Interviewer: The target is a bacterial SRPBCC family protein.

Target sequence: MHRFATAIALFSAAPVAAEVVETRADGFVTRDTVTVATTSMKTWLALTKPGDWWTDAHTWSGDASNMTLVPQAGGCFCEKVPGEDRKDGFSLDGSVQHMTVIQSYPLKVLRMRGGLGPLQGEPATGVLTITLKGVEGGTRVLWEYNVGGPMRYKIDEISKAVDGVMTQQLRALRDHLGPLDTAEDRETAATENPSPDSLEAEIDSLGQD

Starting minibinder: SKEEQVRALLLWFYIEAVKLWLKAKEKGPEARKKAHRILREMQQAKIEGDLEKAKKLKKEAEEIMS

A model of the two together, with the target as the first chain:
């Protein structure tokens, strides 16, 4: 008697929560989503103005209003770093490139390439794909960051750190636009990072060995 | 190595930056100025490979967050 078993992998109504969804020897993928109580147009316009919502704590200058994004292919997601006031009255502004736009499909997709944060000084890079979809009562925003290449970080540590920081930025966007409260949003608040205490122990051991 | 320790400290800061910022806001304008300087100078310490500067900045950040 033959039994043909159909394995049905049901992923019904599956929320996309913040997580490291893939790891590799030299890379990882993080993915997070929020739902906002506004239109795809207003959501898109906000995405192109990161200075209005990006977390000050995750900027080079300490002030997200120094950020700009040119929403066309080749455009910069950049930050001005104002020069320090000097006693001689002379100062020069610096700058940081966070990402370069590689695709801008208004109301649908914003795709950018860049190594964010600690990745900026590594040969590795990443592709951030931001996707918008109309849903009941608002707009779903999917943020997926695919990182790869040589880097001098342990993958299991940096992948969790990057996931946490990307979640913080996506939550900042959500809070700027007005959240549409869902079970998914409540669950994503439990993002896991490497313990600061375990990193402190690792830092000490690197100095001793 | 010194360079490995600086990178690990940068990752520590990357994780802790929001906590530092929120605690500095709670403590007032002088703590905010110090937190802003700490975050900026940590990037410079990475570029220069300056472990002693990075350790000092971590201690300063911990004082604000405590």
């Amino acid at each position: 008697m033959h039994r043909f078993a159909t394995a049905i992998a049901l992923f019904s109504a599956a929320p996309v929560a913040a997580e490291v969804v893939e790891t590799r020897a030299d890379g990882f993928v993080t993915r997070d989503t929020v739902t906002v109580a506004t239109t795809s147009m207003k959501t898109w316009l906000a995405l192109t103005k990161p200075g209005d919502w990006w977390t000050d704590a995750h900027t080079w200058s300490g002030d997200a209003s120094n950020m700009t994004l040119v929403p066309q292919a080749g455009g910069c997601f950049c930050e001005k770093v104002p020069g320090e006031d000097r006693k001689d009255g002379f100062s020069l502004d610096g700058s940081v490139q966070h990402m370069t736009v590689i695709q801008s499909y208004p109301l649908k997709v914003l795709r950018m390439r860049g190594g964010l944060g600690p990745l900026q000084g590594e040969p590795a890079t990443g592709v951030l794909t931001i996707t918008l979809k109309g849903v009941e009562g608002g707009t779903r925003v999917l943020w997926e960051y695919n990182v790869g290449g040589p880097m001098r970080y342990k993958i299991d540590e940096i992948s969790k750190a990057v996931d946490g920081v990307m979640t913080q930025q996506l939550r900042a966007l959500r809070d700027h636009l007005g959240p549409l409260d869902t079970a998914e949003d409540r669950e994503t608040a439990a993002t896991e990072n490497p313990s600061p205490d375990s990193l402190e122990a690792e830092i000490d051991s690197l100095g001793q060995d | 190595s010194k360079e490995e320790q600086v990178r690990a400290l940068l990752l520590w800061f990357y994780i802790e930056a929001v906590k530092l910022w929120l605690k500095a806001k709670e403590k007032g304008p002088e703590a905010r100025k110090k937190a802003h300087r700490i975050l900026r100078e940590m990037q410079q310490a990475k570029i220069e490979g300056d472990l002693e500067k990075a350790k000092k900045l971590k201690k300063e950040a911990e004082e604000i967050m405590s």

All structures and binding effects here are computed predictions, not measurements.

What does Glu62His do? In binder helix 3, Glu62 sits near the like-charged target Glu200.

Designer: It is predicted to be tolerated, without gain, so the starting design remains the parent. His62 hydrogen-bonds to target Glu200, suggesting that the repulsion it replaces costs little.

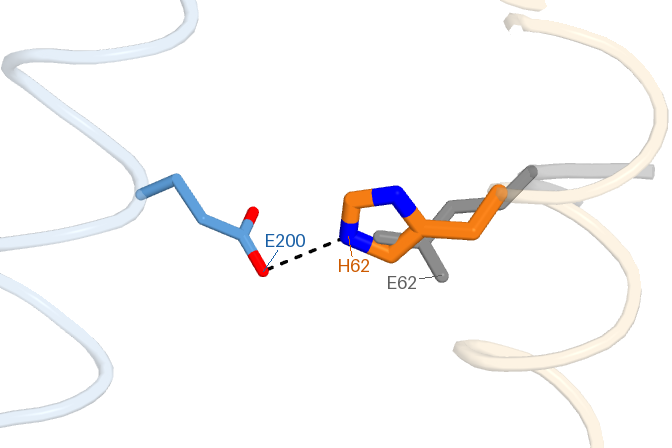
Glu62His beside target Glu200, with the old side chain gray, the new one orange and target residues blue. The close-ups each come from a single predicted structure, whose polar contacts are dashed; a bond that most other predictions lack is treated as absent in the text.

Interviewer: And Gln5Met/Tyr14Gln, in helix 1? Gln5 touches target Leu206 and hydrogen-bonds to Gly207's backbone, while Tyr14 nestles among target His58, Pro118, Ala161, Val162 and Val165.

Designer: Computed binding goes down, and no reliable placement emerges. Removing a ring from that largely nonpolar pocket is a plausible cause, but either mutation could be responsible.

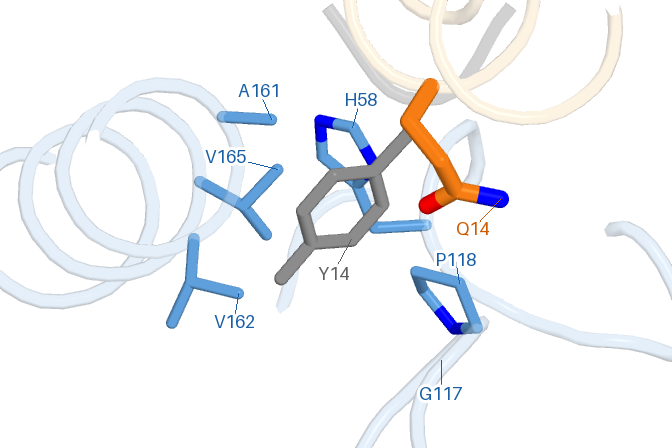
Tyr14Gln among target His58, Pro118, Ala161, Val162 and Val165.

Interviewer: Ala17, also in helix 1, rests against target Ala57. How does Ala17Leu fare?

Designer: It is inferior by the score, with an uncertain bound structure. There may be room here only for a small side chain.

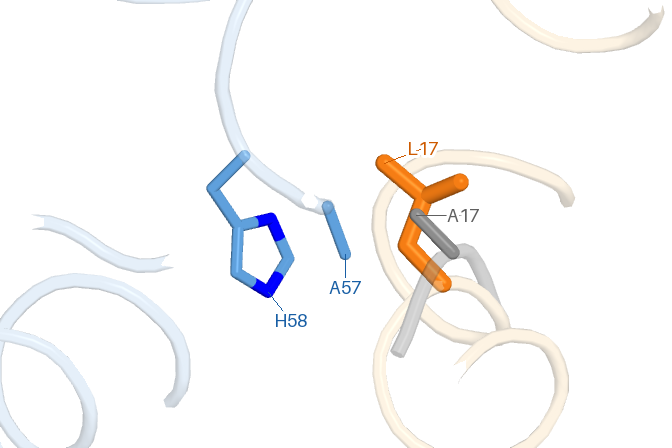
Ala17Leu with target Ala57 and His58.

Interviewer: What about Glu4Gly/Ile15Leu? On that same helix, Glu4 contacts target Leu206, and Ile15 meets target Ala161, Asn193 and Pro194.

Designer: The pair is predicted to be damaging, and its contacts are unresolved. Glycine may loosen the helix, or leucine's different branching may fit poorly; the effects cannot be separated.

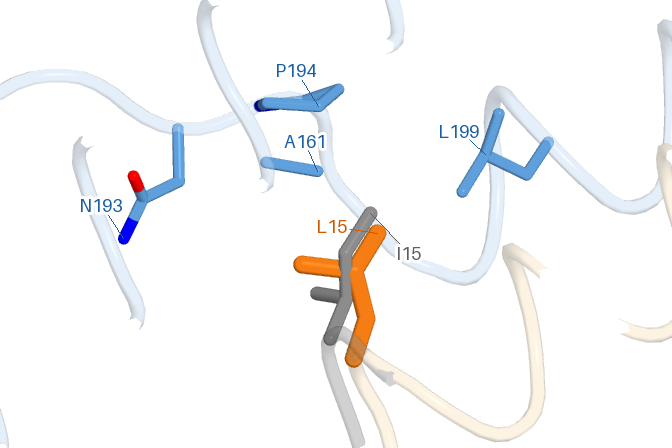
Ile15Leu near target Ala161, Asn193, Pro194 and Leu199.

Interviewer: Lys58 in helix 3 lies against target Glu200, forming a salt bridge. What follows from Lys58His?

Designer: Computed binding goes down sharply, leaving no dependable pose. Histidine is shorter and mostly neutral, so it probably cannot replace that charge pairing.

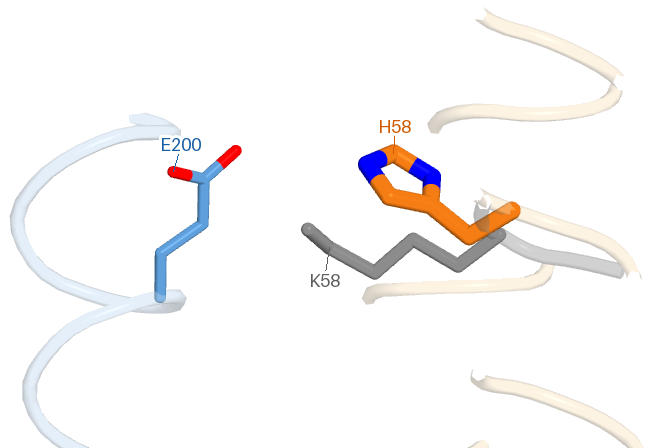
Lys58His overlaid on the parent's pose, beside target Glu200.

Interviewer: And Trp21His, where the helix 1 tryptophan covers target loop residues Asp56, Ala57 and Gly62?

Designer: The variant is level by the score, and the parent stays. His21 keeps target Asp56 and Ala57 but loses Gly62, so the large double ring seems dispensable. Binder Lys46 also comes near the like-charged target Arg152.

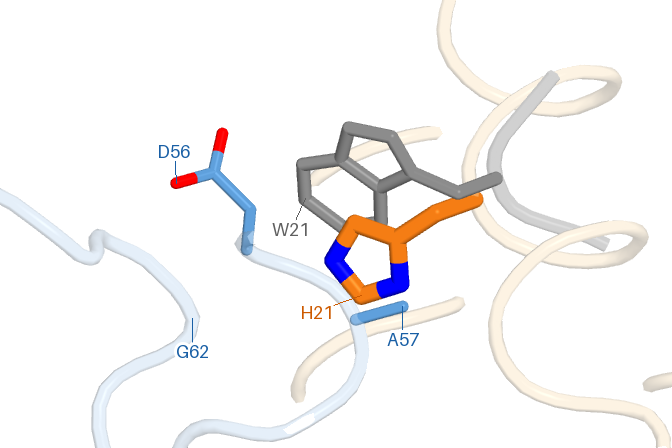
Trp21His with target Asp56, Ala57 and Gly62.

Interviewer: What does Gln5His do, at the glutamine that meets target Leu206 and Gly207?

Designer: It is predicted to be severely damaging. The binder cannot be placed with confidence, but a rigid ring may be unable to reproduce glutamine's hydrogen bond to the target backbone.

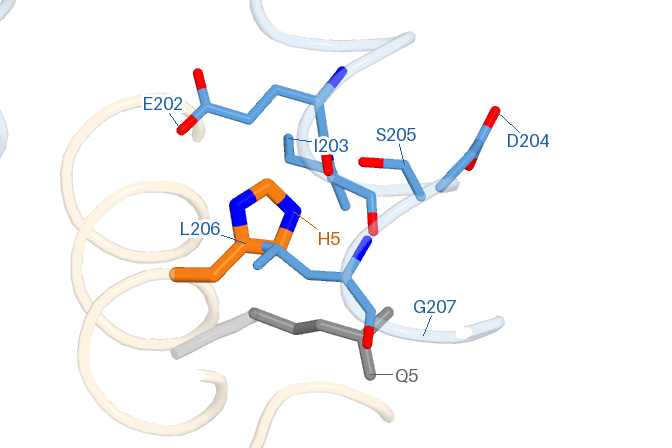
Gln5His overlaid on the parent's pose, near target Ile203, Leu206 and Gly207.

Interviewer: In helix 2, Ile47 only grazes target Trp60. What happens with Ile47Ala?

Designer: Computed binding hardly moves, and the mutation is not kept. Alanine makes no lasting target contact, suggesting a peripheral position.

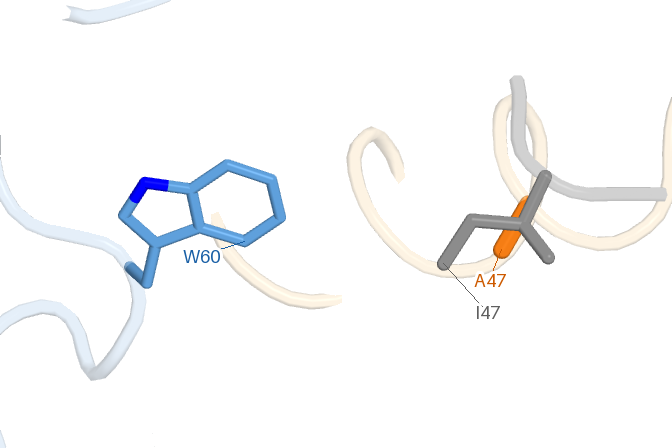
Ile47Ala beside target Trp60.

Interviewer: How about Leu10Tyr, where helix 1 leans on target Pro118?

Designer: It is predicted to be advantageous and becomes the parent. Tyr10 still meets target Pro118, and binder Lys46 gains a hydrogen bond to target Tyr153. Aromatic rings often stack well against proline, which may explain the gain.

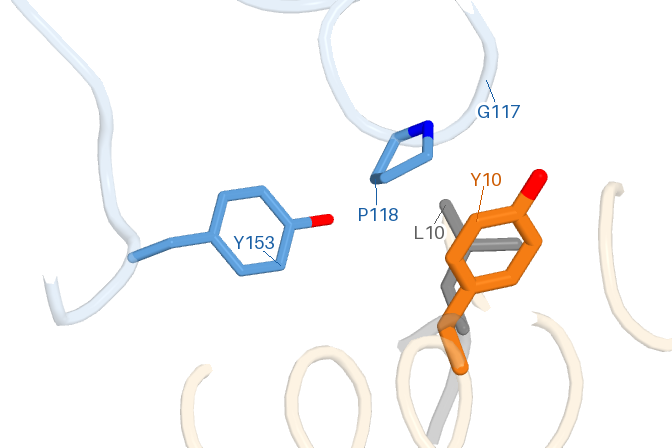
Leu10Tyr with target Gly117, Pro118 and Tyr153.

Interviewer: Arg7 in helix 1 lies along target Arg152 and Tyr153, hydrogen-bonding to Arg152's backbone despite their shared charge. What of Arg7Trp?

Designer: It is far inferior by the score, with no trustworthy complex. Arginine's flexible reach and hydrogen bond probably outweigh the repulsion, and tryptophan may be too bulky.

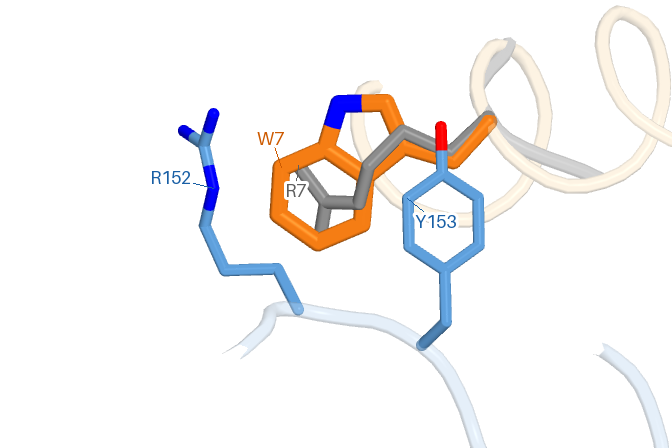
Arg7Trp overlaid on the parent's pose, beside target Arg152 and Tyr153.

Interviewer: And Leu11Tyr? One turn along, this leucine fits against target helix residues Glu157, Ile158 and Ala161.

Designer: Computed binding goes down steeply. The new contacts are uncertain, but a longer, polar-tipped ring likely overfills a space that suits leucine.

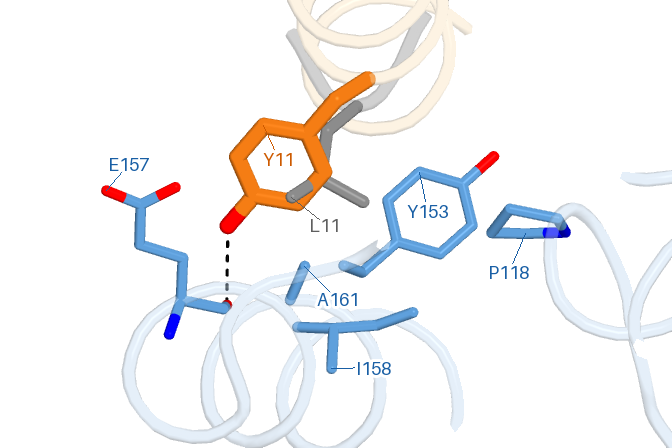
Leu11Tyr among target Tyr153, Glu157, Ile158 and Ala161.

Interviewer: Gln43 in helix 2 touches target Trp60. How does Gln43His compare?

Designer: Superior by the score, it is carried forward. His43 keeps target Trp60 and adds a hydrogen bond to the target's Thr59 backbone. That may anchor the loop better, although binder Lys46 loses its bond to target Tyr153.

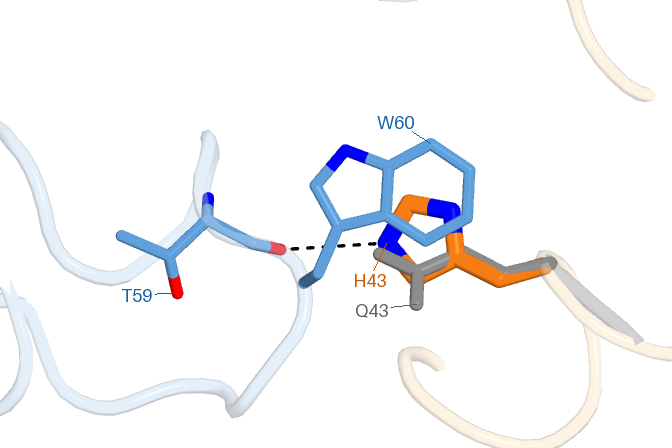
Gln43His with target Thr59 and Trp60, the parent overlaid on the new pose.

Interviewer: What comes of Val18Lys, where helix 1 meets target Gln168?

Designer: Computed binding goes up, making this the parent. Lys18 also contacts target Gln168, while binder Gln5 loses its hydrogen bond to target Gly207. These contacts do not explain the improvement.

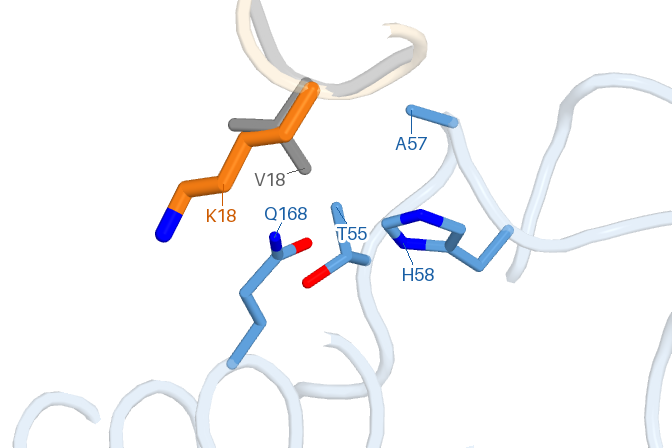
Val18Lys near target Thr55, Ala57, His58 and Gln168.

Interviewer: His36 in helix 2 touches target Gly62 and hydrogen-bonds to the target's Ser61 backbone. What does His36Gln change?

Designer: It is predicted to be tolerated, but is not adopted. Glutamine preserves both interactions, apparently as an equivalent polar partner, and binder Arg40 picks up contact with target Ser61.

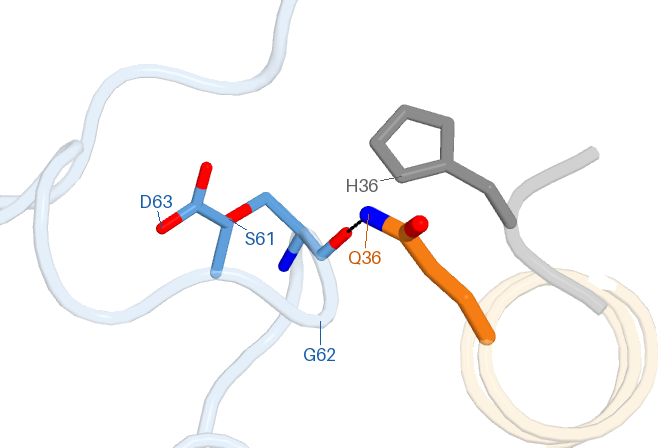
His36Gln beside target Ser61, Gly62 and Asp63.

Interviewer: And Trp21Phe/His36Gln? The parent's Trp21 meets target Asp56, Ala57 and Gly62, and its His36 meets target Ser61 and Gly62.

Designer: Together they are predicted to be advantageous, and both enter the parent. Phe21 keeps target Asp56 and Ala57, while Gln36 now hydrogen-bonds to the target's Gly62 backbone. Binder Ser1 and Gln5 gain bonds to the backbones of target Leu206 and Ile203, respectively; binder Tyr14 loses target Gly117, and binder Lys46 its bond to target Pro118. Since His36Gln alone is neutral, phenylalanine probably matters, though it may need the glutamine.

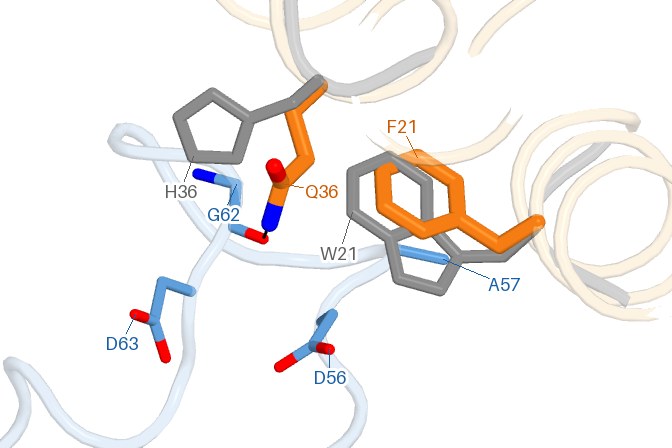
Trp21Phe/His36Gln with target Asp56, Ala57, Gly62 and Asp63, the parent overlaid on the new pose.

Interviewer: Binder Lys18 rests on target Gln168. What about Lys18Leu?

Designer: Computed binding holds steady, so lysine stays. Leu18 reaches target Thr55, Ala57 and Gln168, and binder Ala17 adds target His58. Charge seems unnecessary: lysine and leucine may both surpass valine through longer reach or a greater preference for helices.

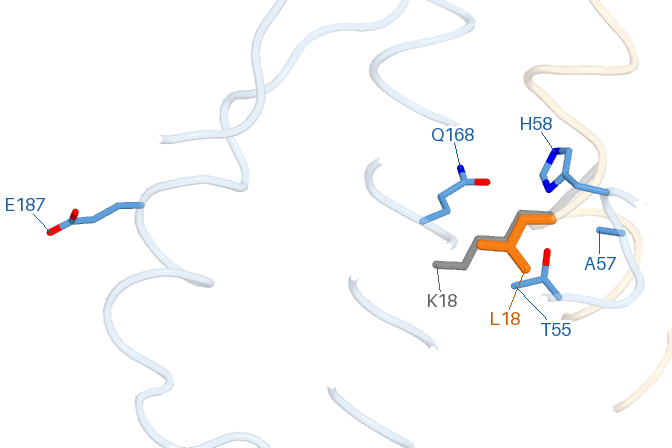
Lys18Leu among target Thr55, Ala57, His58 and Gln168.

Interviewer: How does Ser1Met fare? At the binder's tip, Ser1 shares a backbone-to-backbone hydrogen bond with target Leu206.

Designer: It is comparable by the score and is not retained. Met1 has no stable target contact, and binder Gln5 stops packing against target Ile203, so those interactions appear minor.

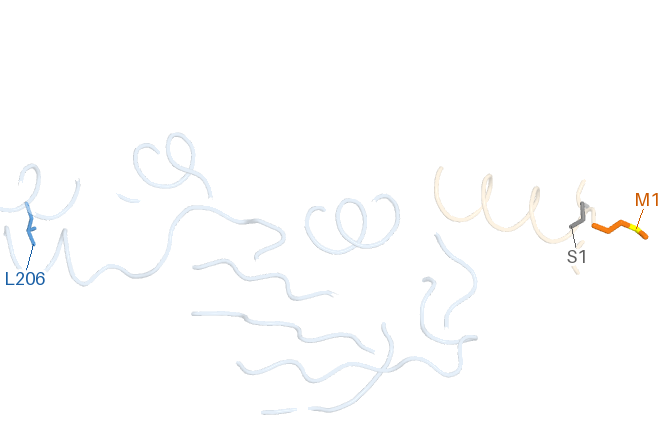
Ser1Met beside target Leu206.

Interviewer: And Leu9Met, where helix 1 contacts target Ile203?

Designer: This is predicted to be tolerated, leaving the parent unchanged. Met9 keeps that contact, probably because it is similarly nonpolar. Binder Lys46 gains hydrogen bonds to target Pro118 and Tyr153, while binder Ser1 loses its bond to target Leu206 and binder Gln5 its packing against target Ile203.

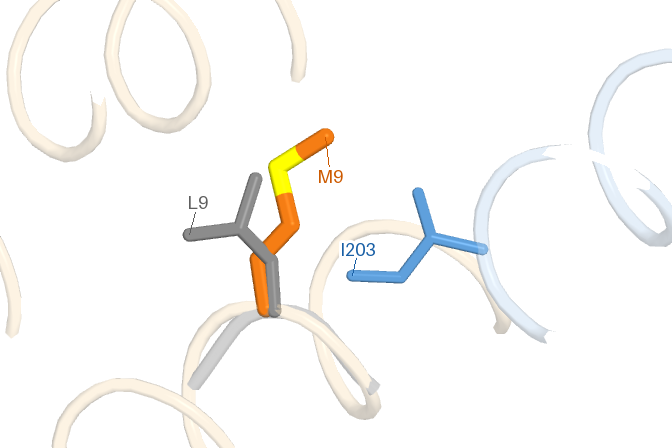
Leu9Met beside target Ile203.

Interviewer: Which design is best overall?

Designer: The one carrying Leu10Tyr/Val18Lys/Trp21Phe/His36Gln/Gln43His. It is far superior to the start by the score, with a confidently predicted interface.

Its sequence: SKEEQVRALYLWFYIEAKKLFLKAKEKGPEARKKAQRILREMHQAKIEGDLEKAKKLKKEAEEIMS

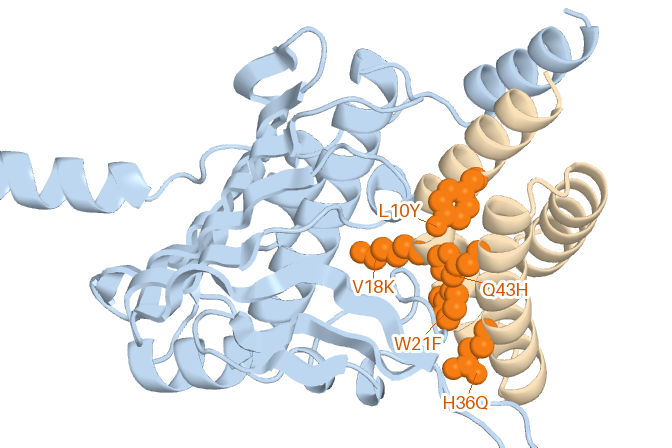
The whole final complex, with the target pale blue, the binder pale orange and side chains that differ from the start as orange spheres.

Interviewer: What does this target want from a binder?

Designer: The predictions favor a closely fitted, largely nonpolar face on binder helix 1: tyrosine at 10 against target Pro118, leucine at 11 and a small residue at 17. Binder Tyr14 and Ile15 also look central, although they change only in paired mutations. Position 18 takes lysine or leucine.

Around that face, the predictions favor binder Gln5 and Arg7 for hydrogen bonds to the target backbone, and binder Lys58 for its positive charge opposite target Glu200. The target loop from Asp56 to Gly62 is best served by binder His43 and the pairing of Phe21 with Gln36. Binder positions 1, 9, 47 and 62 accept the substitutions tried.

The predictions argue against rings at binder positions 5, 7 and 11, extra bulk at 17, and giving up the salt bridge at 58.